Mutating a nanobody against an XRE-family helix-turn-helix protein

The target is a DNA-binding transcriptional regulator with an XRE-family HTH domain, from Allisonella histaminiformans.

Target sequence, possibly one domain of the protein: MNAKELIGEMVNERMAKGWTQYRLAKKSGISREAIAKIERGNRTPNLTTFIVLMGAMGIEIELKKESEKK

Starting nanobody, numbered sequentially rather than by an antibody scheme: EVQLVESGGGQVETGGSLRLSCQASGSISRIKSMAWFRQRPGKEREFVATILSEDDSTTYGSSVKGRFTISRDNAKSTVYLQMNSLKPEDTAVYYCYASIRFSSSWGQGTQVTVSS

Predicted starting complex, target first:
Amino acid sequence: MNAKELIGEMVNERMAKGWTQYRLAKKSGISREAIAKIERGNRTPNLTTFIVLMGAMGIEIELKKESEKK
Amino acid sequence: EVQLVESGGGQVETGGSLRLSCQASGSISRIKSMAWFRQRPGKEREFVATILSEDDSTTYGSSVKGRFTISRDNAKSTVYLQMNSLKPEDTAVYYCYASIRFSSSWGQGTQVTVSS
Repeated sequence: MNAKELIGEMVNERMAKGWTQYRLAKKSGISREAIAKIERGNRTPNLTTFIVLMGAMGIEIELKKESEKK
Repeated sequence: EVQLVESGGGQVETGGSLRLSCQASGSISRIKSMAWFRQRPGKEREFVATILSEDDSTTYGSSVKGRFTISRDNAKSTVYLQMNSLKPEDTAVYYCYASIRFSSSWGQGTQVTVSS
């Protein structure tokens, strides 16, 4: 999964929650303008920003090793 | 864990209607919202509609507003998408999505084909 796909999942969750970009900005402390640029693909968020946005929506990010070999 | 199963897809002529269903099972009391997304040929997955568990409020994507209606049964285990006035542009795989407290779940998708 690449960065574009991860940002896509973030947008999917925001939309599924019925949240506006303003609500995500309020909950995350990230400006609405930055969120809009990130969602349009005009700005790549750093790792900290992405984690804060996902956490504002209640999503935890975990590192997952490949599953056990068969 | 929440499992989602879509049904009701198929082929229909332009101007026709279809009703999609999404049955949720497992920890369904933990679902915060249920939504429909679709993936048109050669396009990214796009938002269609959502219904919130708290108050049944709904939100629609601009391309389907006025034509599609999302609803839910009283048990809150099944979500429907009533699709009216279908156009060839609505041809896509439709996916059910559940937003859960700390996670999300996708269905496997159901094909909708709208012919001229």

Every structure here, and every gain, loss or tie, is computed rather than measured.

1. Suppose we put p.Leu52Phe and p.Tyr97Asp into the starting nanobody, our first working design. Its Leu52, in CDR2, rests against target Lys17, while its Tyr97, in CDR3, hydrogen-bonds to target Glu13 and touches Ala16. Would that be an upgrade? Result: No, a large predicted downgrade, with no reliable binding pose. Aspartate probably suits the acidic Glu13 poorly, though either mutation could be responsible.

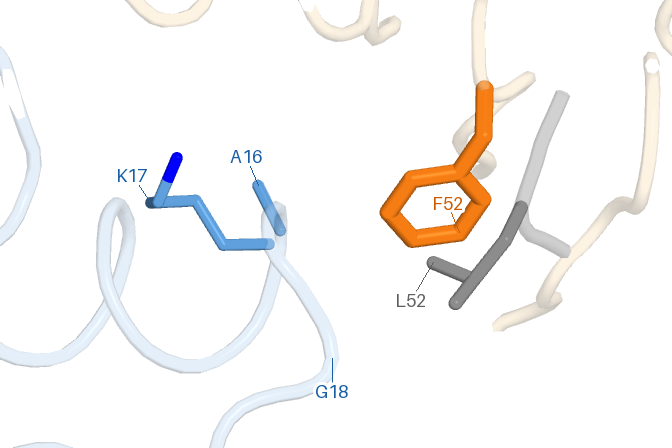
The p.Leu52Phe site, with the old side chain gray, the new one orange, and target Ala16, Lys17 and Gly18 blue. Each close-up shows one of several predicted models, with close polar atoms joined by dashes; the text counts only contacts that most of the models share.

2. Binder Ser33 (CDR1) and Thr50 (CDR2) hydrogen-bond to the backbone of target Ala16, which Thr50 also packs against, and binder Ser99 (CDR3) bonds to target Glu13. Do p.Ser33Asn, p.Thr50Ser and p.Ser99Thr make a better binder? Result: No, a much poorer one is predicted, and it cannot be placed with confidence. All three side chains remain polar, so exact size and reach may matter here.

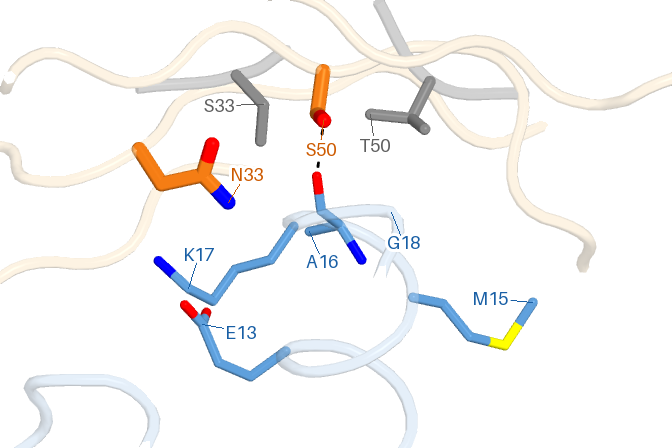
The p.Thr50Ser and p.Ser33Asn sites, with target Glu13 and Met15 to Gly18.

3. Would you call p.Ala35Leu, p.Thr59Phe and p.Tyr97Thr a gain or a loss? Binder Ala35 (CDR1) sits against target Ala16, binder Thr59 (CDR2) grazes target Gly18, and binder Tyr97 holds target Glu13 and Ala16. Result: A large computed loss, leaving no dependable pose. Leucine may crowd the target helix, and threonine may fall short of Glu13.

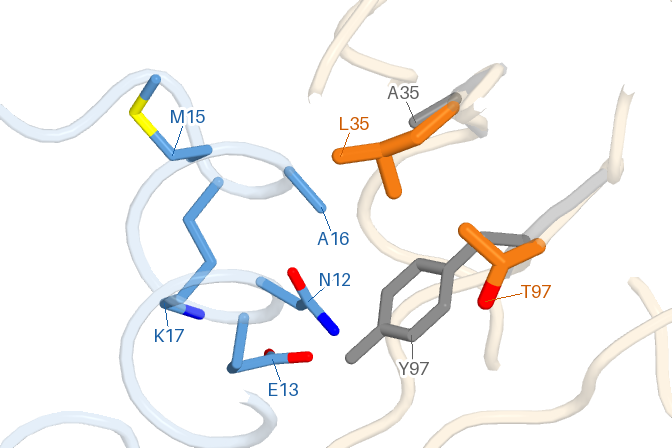
The p.Tyr97Thr and p.Ala35Leu mutations overlaid on the earlier pose, near target Asn12, Glu13 and Ala16.

4. Binder Phe102, in CDR3, only brushes the target loop of Gly58, Ile59 and Glu60. Is p.Phe102Leu predicted to bind better? Result: No, it is predicted to be comparable, so the working design stays. Leucine settles against Glu60, but a hydrocarbon beside an acid apparently adds little.

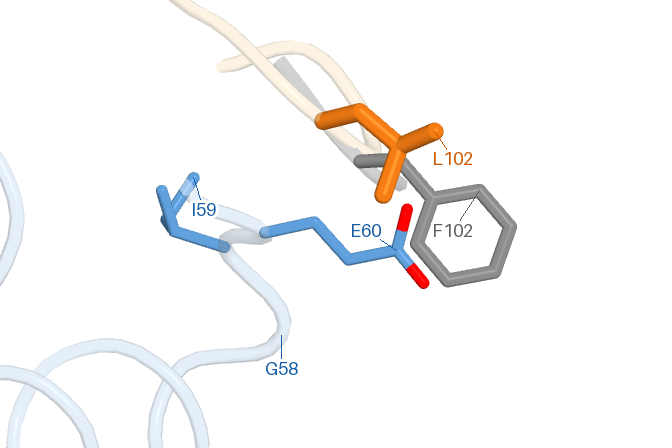
The p.Phe102Leu site, with target Gly58, Ile59 and Glu60.

5. Binder Ser33 bonds to the backbone of target Ala16, and binder Ala35 packs against that same residue. Do p.Ser33Met and p.Ala35Leu damage binding? Result: They do; predicted binding suffers badly, and no convincing pose emerges. Both add bulk, suggesting that space around Ala16 is limited.

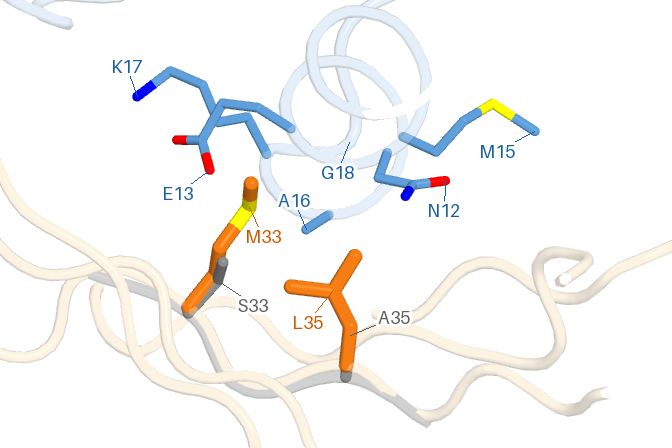
The p.Ser33Met and p.Ala35Leu mutations overlaid on the earlier pose, near target Met15, Ala16 and Lys17.

6. Neither binder Asp55 (CDR2) nor Ile100 (CDR3) consistently touches the target. Does pairing p.Asp55Ser with p.Ile100Met improve binding, or is it a liability? Result: It is a severe liability in the model, and the pose becomes uncertain. The contacts do not explain why.

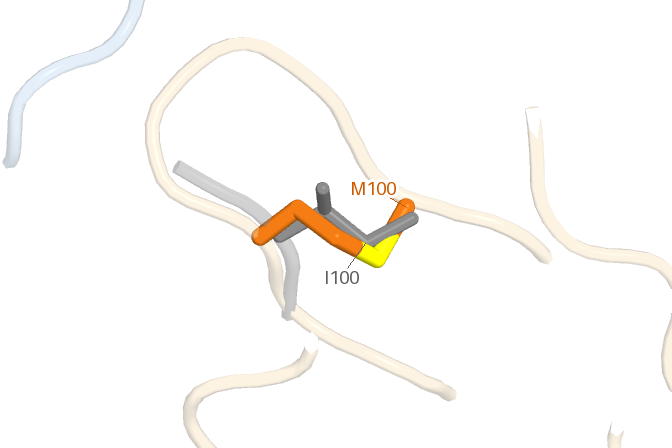
The p.Ile100Met mutation overlaid on the earlier pose, with no target residue near enough to draw.

7. Suppose p.Tyr97Trp alone replaces the binder tyrosine that bonds to target Glu13 and leans on Ala16. Is that an upgrade? Result: No, a steep predicted downgrade, without a trustworthy pose. Tryptophan is aromatic too, but it is larger and lacks the hydroxyl, so it probably cannot reproduce tyrosine's fit.

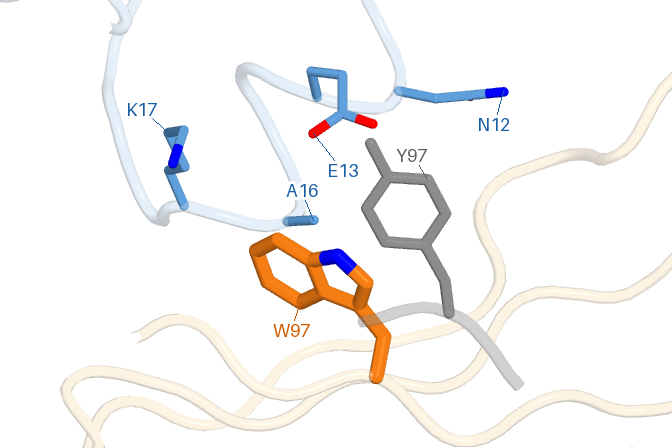
The p.Tyr97Trp site, with target Asn12, Glu13, Ala16 and Lys17.

8. Help me judge p.Ser33Ala with p.Phe102Lys. Binder Ser33 bonds to target Ala16, and binder Phe102 skims target Gly58 to Glu60. Is this variant the better binder? Result: Yes, it is predicted to be, and it becomes the working design. Ala33 gives up the hydrogen bond and only grazes Ala16. Lys102 packs against Glu60, forms a salt bridge with it, and bonds backbone to backbone with Gly58. Charge pairing is a plausible reason, though this variant does not separate the two mutations.

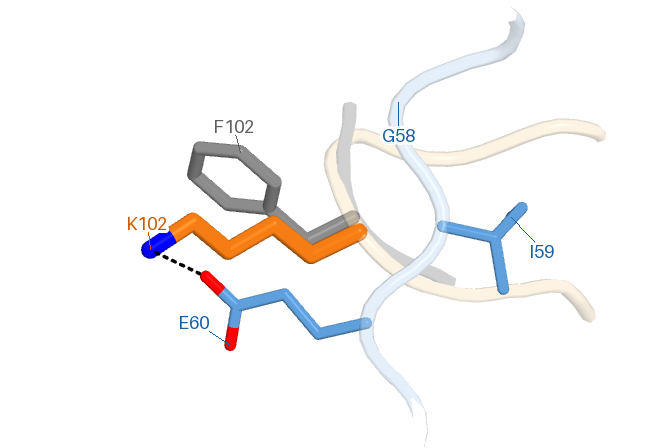
The p.Phe102Lys site, with target Gly58, Ile59 and Glu60.

9. Binder Leu52 rests on target Lys17, its neighbor Ser53 has no lasting target contact, and binder Ser103 (CDR3) brushes target Ile59. Are p.Leu52Gln, p.Ser53Trp and p.Ser103Asn a gain or a loss? Result: A predicted gain, and all three join the working design. Gln52 keeps the Lys17 contact and adds a hydrogen bond to the backbone of target Ala16. Trp53 remains unengaged, and Asn103 still brushes Ile59. The new bond may help, but the credit cannot be divided.

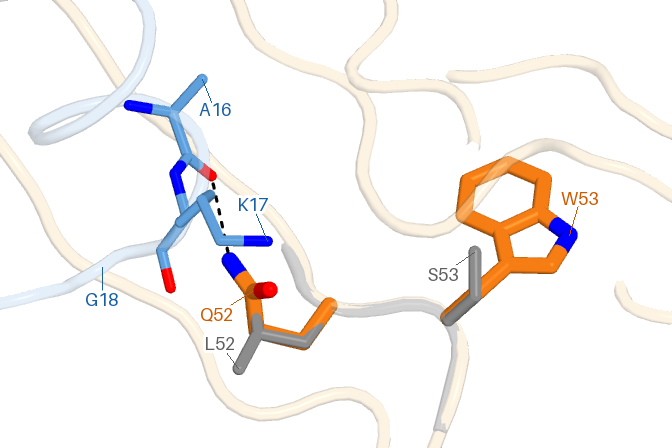
The p.Leu52Gln and p.Ser53Trp sites, with target Ala16, Lys17 and Gly18.

10. Binder Tyr97 now lies against target Asn12, Glu13 and Ala16, still bonding to Glu13, while binder Asn103 skims target Ile59. Is p.Tyr97Phe with p.Asn103Phe predicted to bind better? Result: No, it is predicted to be far worse, with no settled pose. Losing the tyrosine hydroxyl is a likely cause, although Phe103 may contribute.

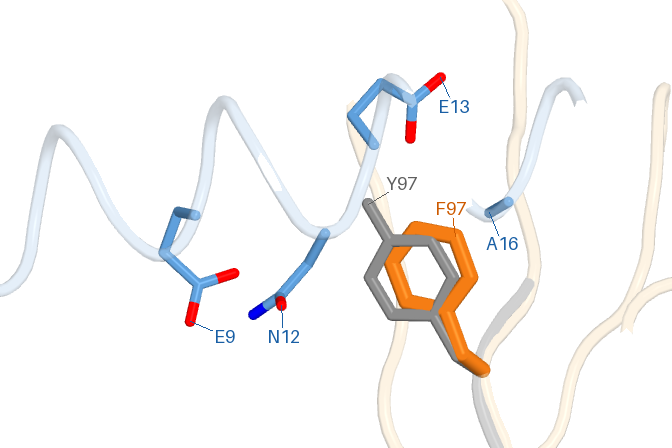
The p.Tyr97Phe mutation overlaid on the earlier pose, with target Glu9, Asn12, Glu13 and Ala16.

11. Binder Ile100 makes no persistent contact with the target. Does p.Ile100Leu damage binding? Result: It does not; predicted binding improves, and the working design takes the mutation. Leu100 makes no persistent contact either, and binder Lys102 loses its backbone bond to target Gly58. The contacts leave this gain unexplained, though a change in CDR3 shape is possible.

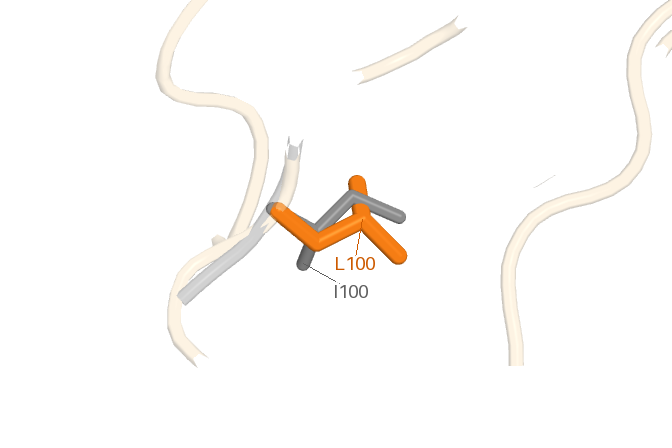
The p.Ile100Leu site, with no target residue near enough to draw.

12. Binder Ala35 and Thr50 press against target Ala16, Thr50 also bonding to its backbone, and binder Asn103 grazes target Ile59. Do p.Ala35Asp, p.Thr50Phe and p.Asn103Met improve binding, or are they a liability? Result: They are a major predicted liability, and no credible pose remains. A buried charge and a bulky ring probably suit this snug patch poorly.

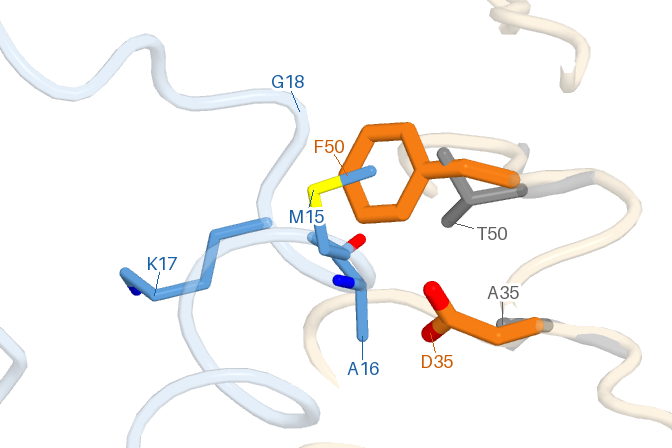
The p.Thr50Phe and p.Ala35Asp mutations overlaid on the earlier pose, with target Met15 to Gly18.

13. Suppose we introduce p.Gln52Asp and p.Ser104Lys. Binder Gln52 bonds to target Ala16 and rests on Lys17, while binder Ser104 (CDR3) scarcely reaches target Glu13. Would that be an upgrade? Result: No, a large computed downgrade. Asp52 loses steady contact, whereas Lys104 packs and forms a salt bridge with target Glu9. In the binder framework, Trp106 stops packing on Glu9 and Phe37 gains contact with Ala16. The new bridge apparently cannot offset what is lost.

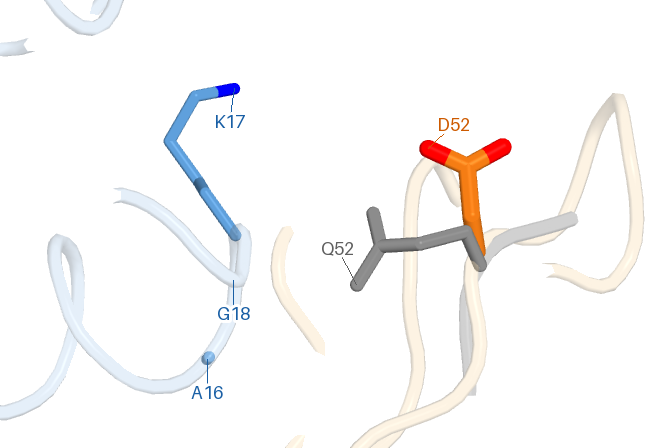
The p.Gln52Asp site, with target Ala16, Lys17 and Gly18.

14. Binder Lys102 holds target Glu60 through packing, a backbone hydrogen bond and a salt bridge. Can you tell me whether p.Lys102Gln beats the working design? Result: No, it is the poorer binder by prediction. Gln102 keeps the packing and backbone bond but trades the bridge for a hydrogen bond, and binder Gln52 gains a bond to the backbone of target Lys17. This single mutation suggests that the positive charge itself is useful.

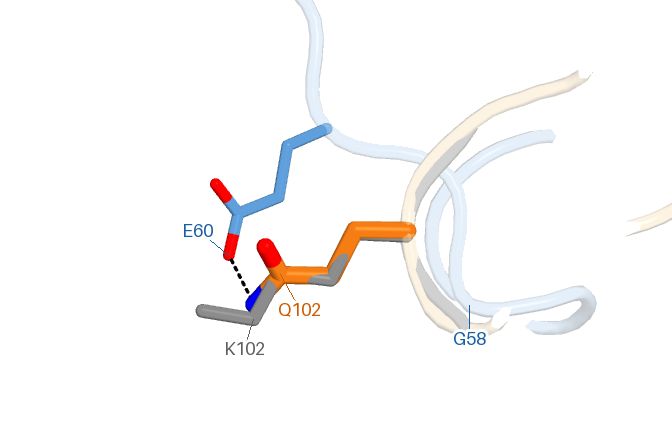
The p.Lys102Gln site, with target Gly58 and Glu60.

15. Binder Ser99 hydrogen-bonds to target Glu13. In your view, is p.Ser99Pro a gain or a loss? Result: A large predicted loss. Proline drops that bond and lies against target Ala16 and Lys17. Binder Gln52 and Ser104 gain bonds to the Lys17 backbone and Glu13, respectively. However, binder Lys102 loses its backbone bond to target Glu60, and binder Trp106 loses its bond and packing with target Glu9. Proline's rigid ring may be disturbing CDR3 more widely.

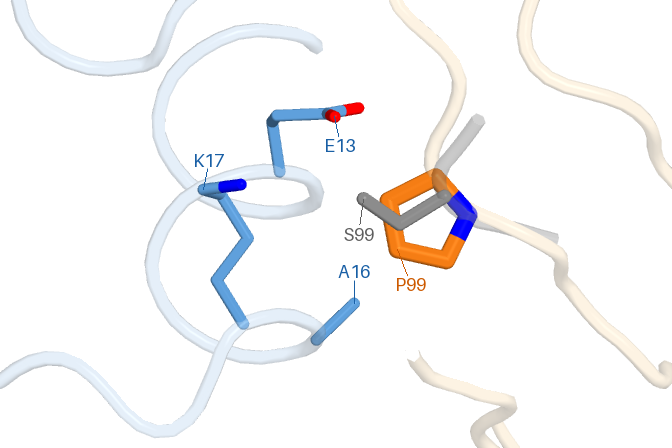
The p.Ser99Pro site, with target Glu13, Ala16 and Lys17.

16. Binder Gln52 engages target Ala16 and Lys17, binder Ser99 bonds to target Glu13, and binder Asn103 brushes target Ile59. Is a variant with p.Gln52Arg, p.Ser99Asn and p.Asn103Lys predicted to bind better? Result: No, it is predicted to be far worse, and its placement is unreliable. Arginine may be repelled by Lys17, and asparagine may not fit where serine does.

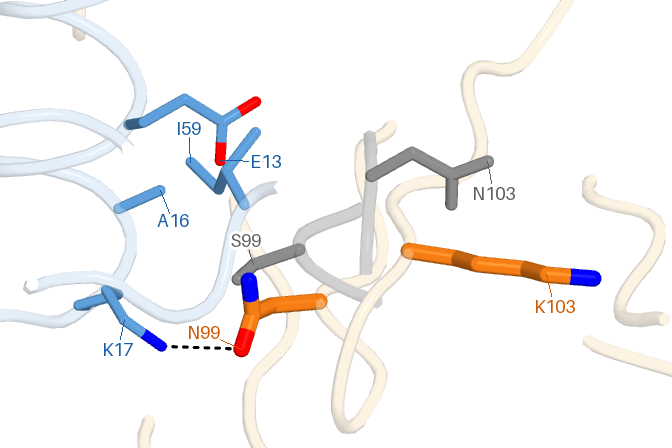
The p.Ser99Asn and p.Asn103Lys sites, with target Glu13, Ala16, Lys17 and Ile59.

The best design overall is variant 11, carrying p.Ser33Ala, p.Leu52Gln, p.Ser53Trp, p.Ile100Leu, p.Phe102Lys and p.Ser103Asn. It is predicted to bind far better than the start, with a confidently modelled interface.

Final sequence: EVQLVESGGGQVETGGSLRLSCQASGSISRIKAMAWFRQRPGKEREFVATIQWEDDSTTYGSSVKGRFTISRDNAKSTVYLQMNSLKPEDTAVYYCYASLRKNSSWGQGTQVTVSS

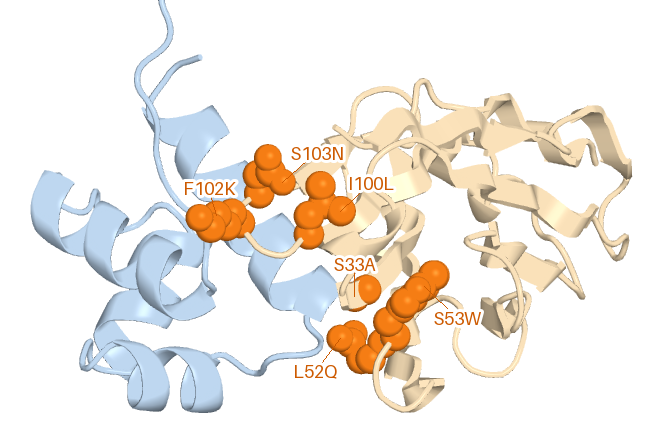
The final complex, with the target pale blue, the binder pale orange, and side chains that differ from the start as orange spheres.

What does this target want? The predictions favor a close fit around its Ala16, with a small side chain at binder position 35 and backbone-directed hydrogen bonds from binder Thr50 and Gln52. They favor the hydroxyls of binder Tyr97 and Ser99 facing target Glu13, and a positive Lys102 facing target Glu60. Leucine is preferred to isoleucine at binder position 100, for unclear reasons. The framework contacts, never mutated here, pair binder Phe37 with target Asn12, Glu44 with Lys4, Phe47 with Met15, and Trp106 with Glu9 and Asn12.

In the binder, the predictions argue most directly against tryptophan at 97, proline at 99 and trading Lys102 for neutral glutamine. Less certainly, because those mutations come in groups, they also disfavor bulk at 33, 35 and 50, charge at 35 or 52, and other replacements of Tyr97 or Ser99.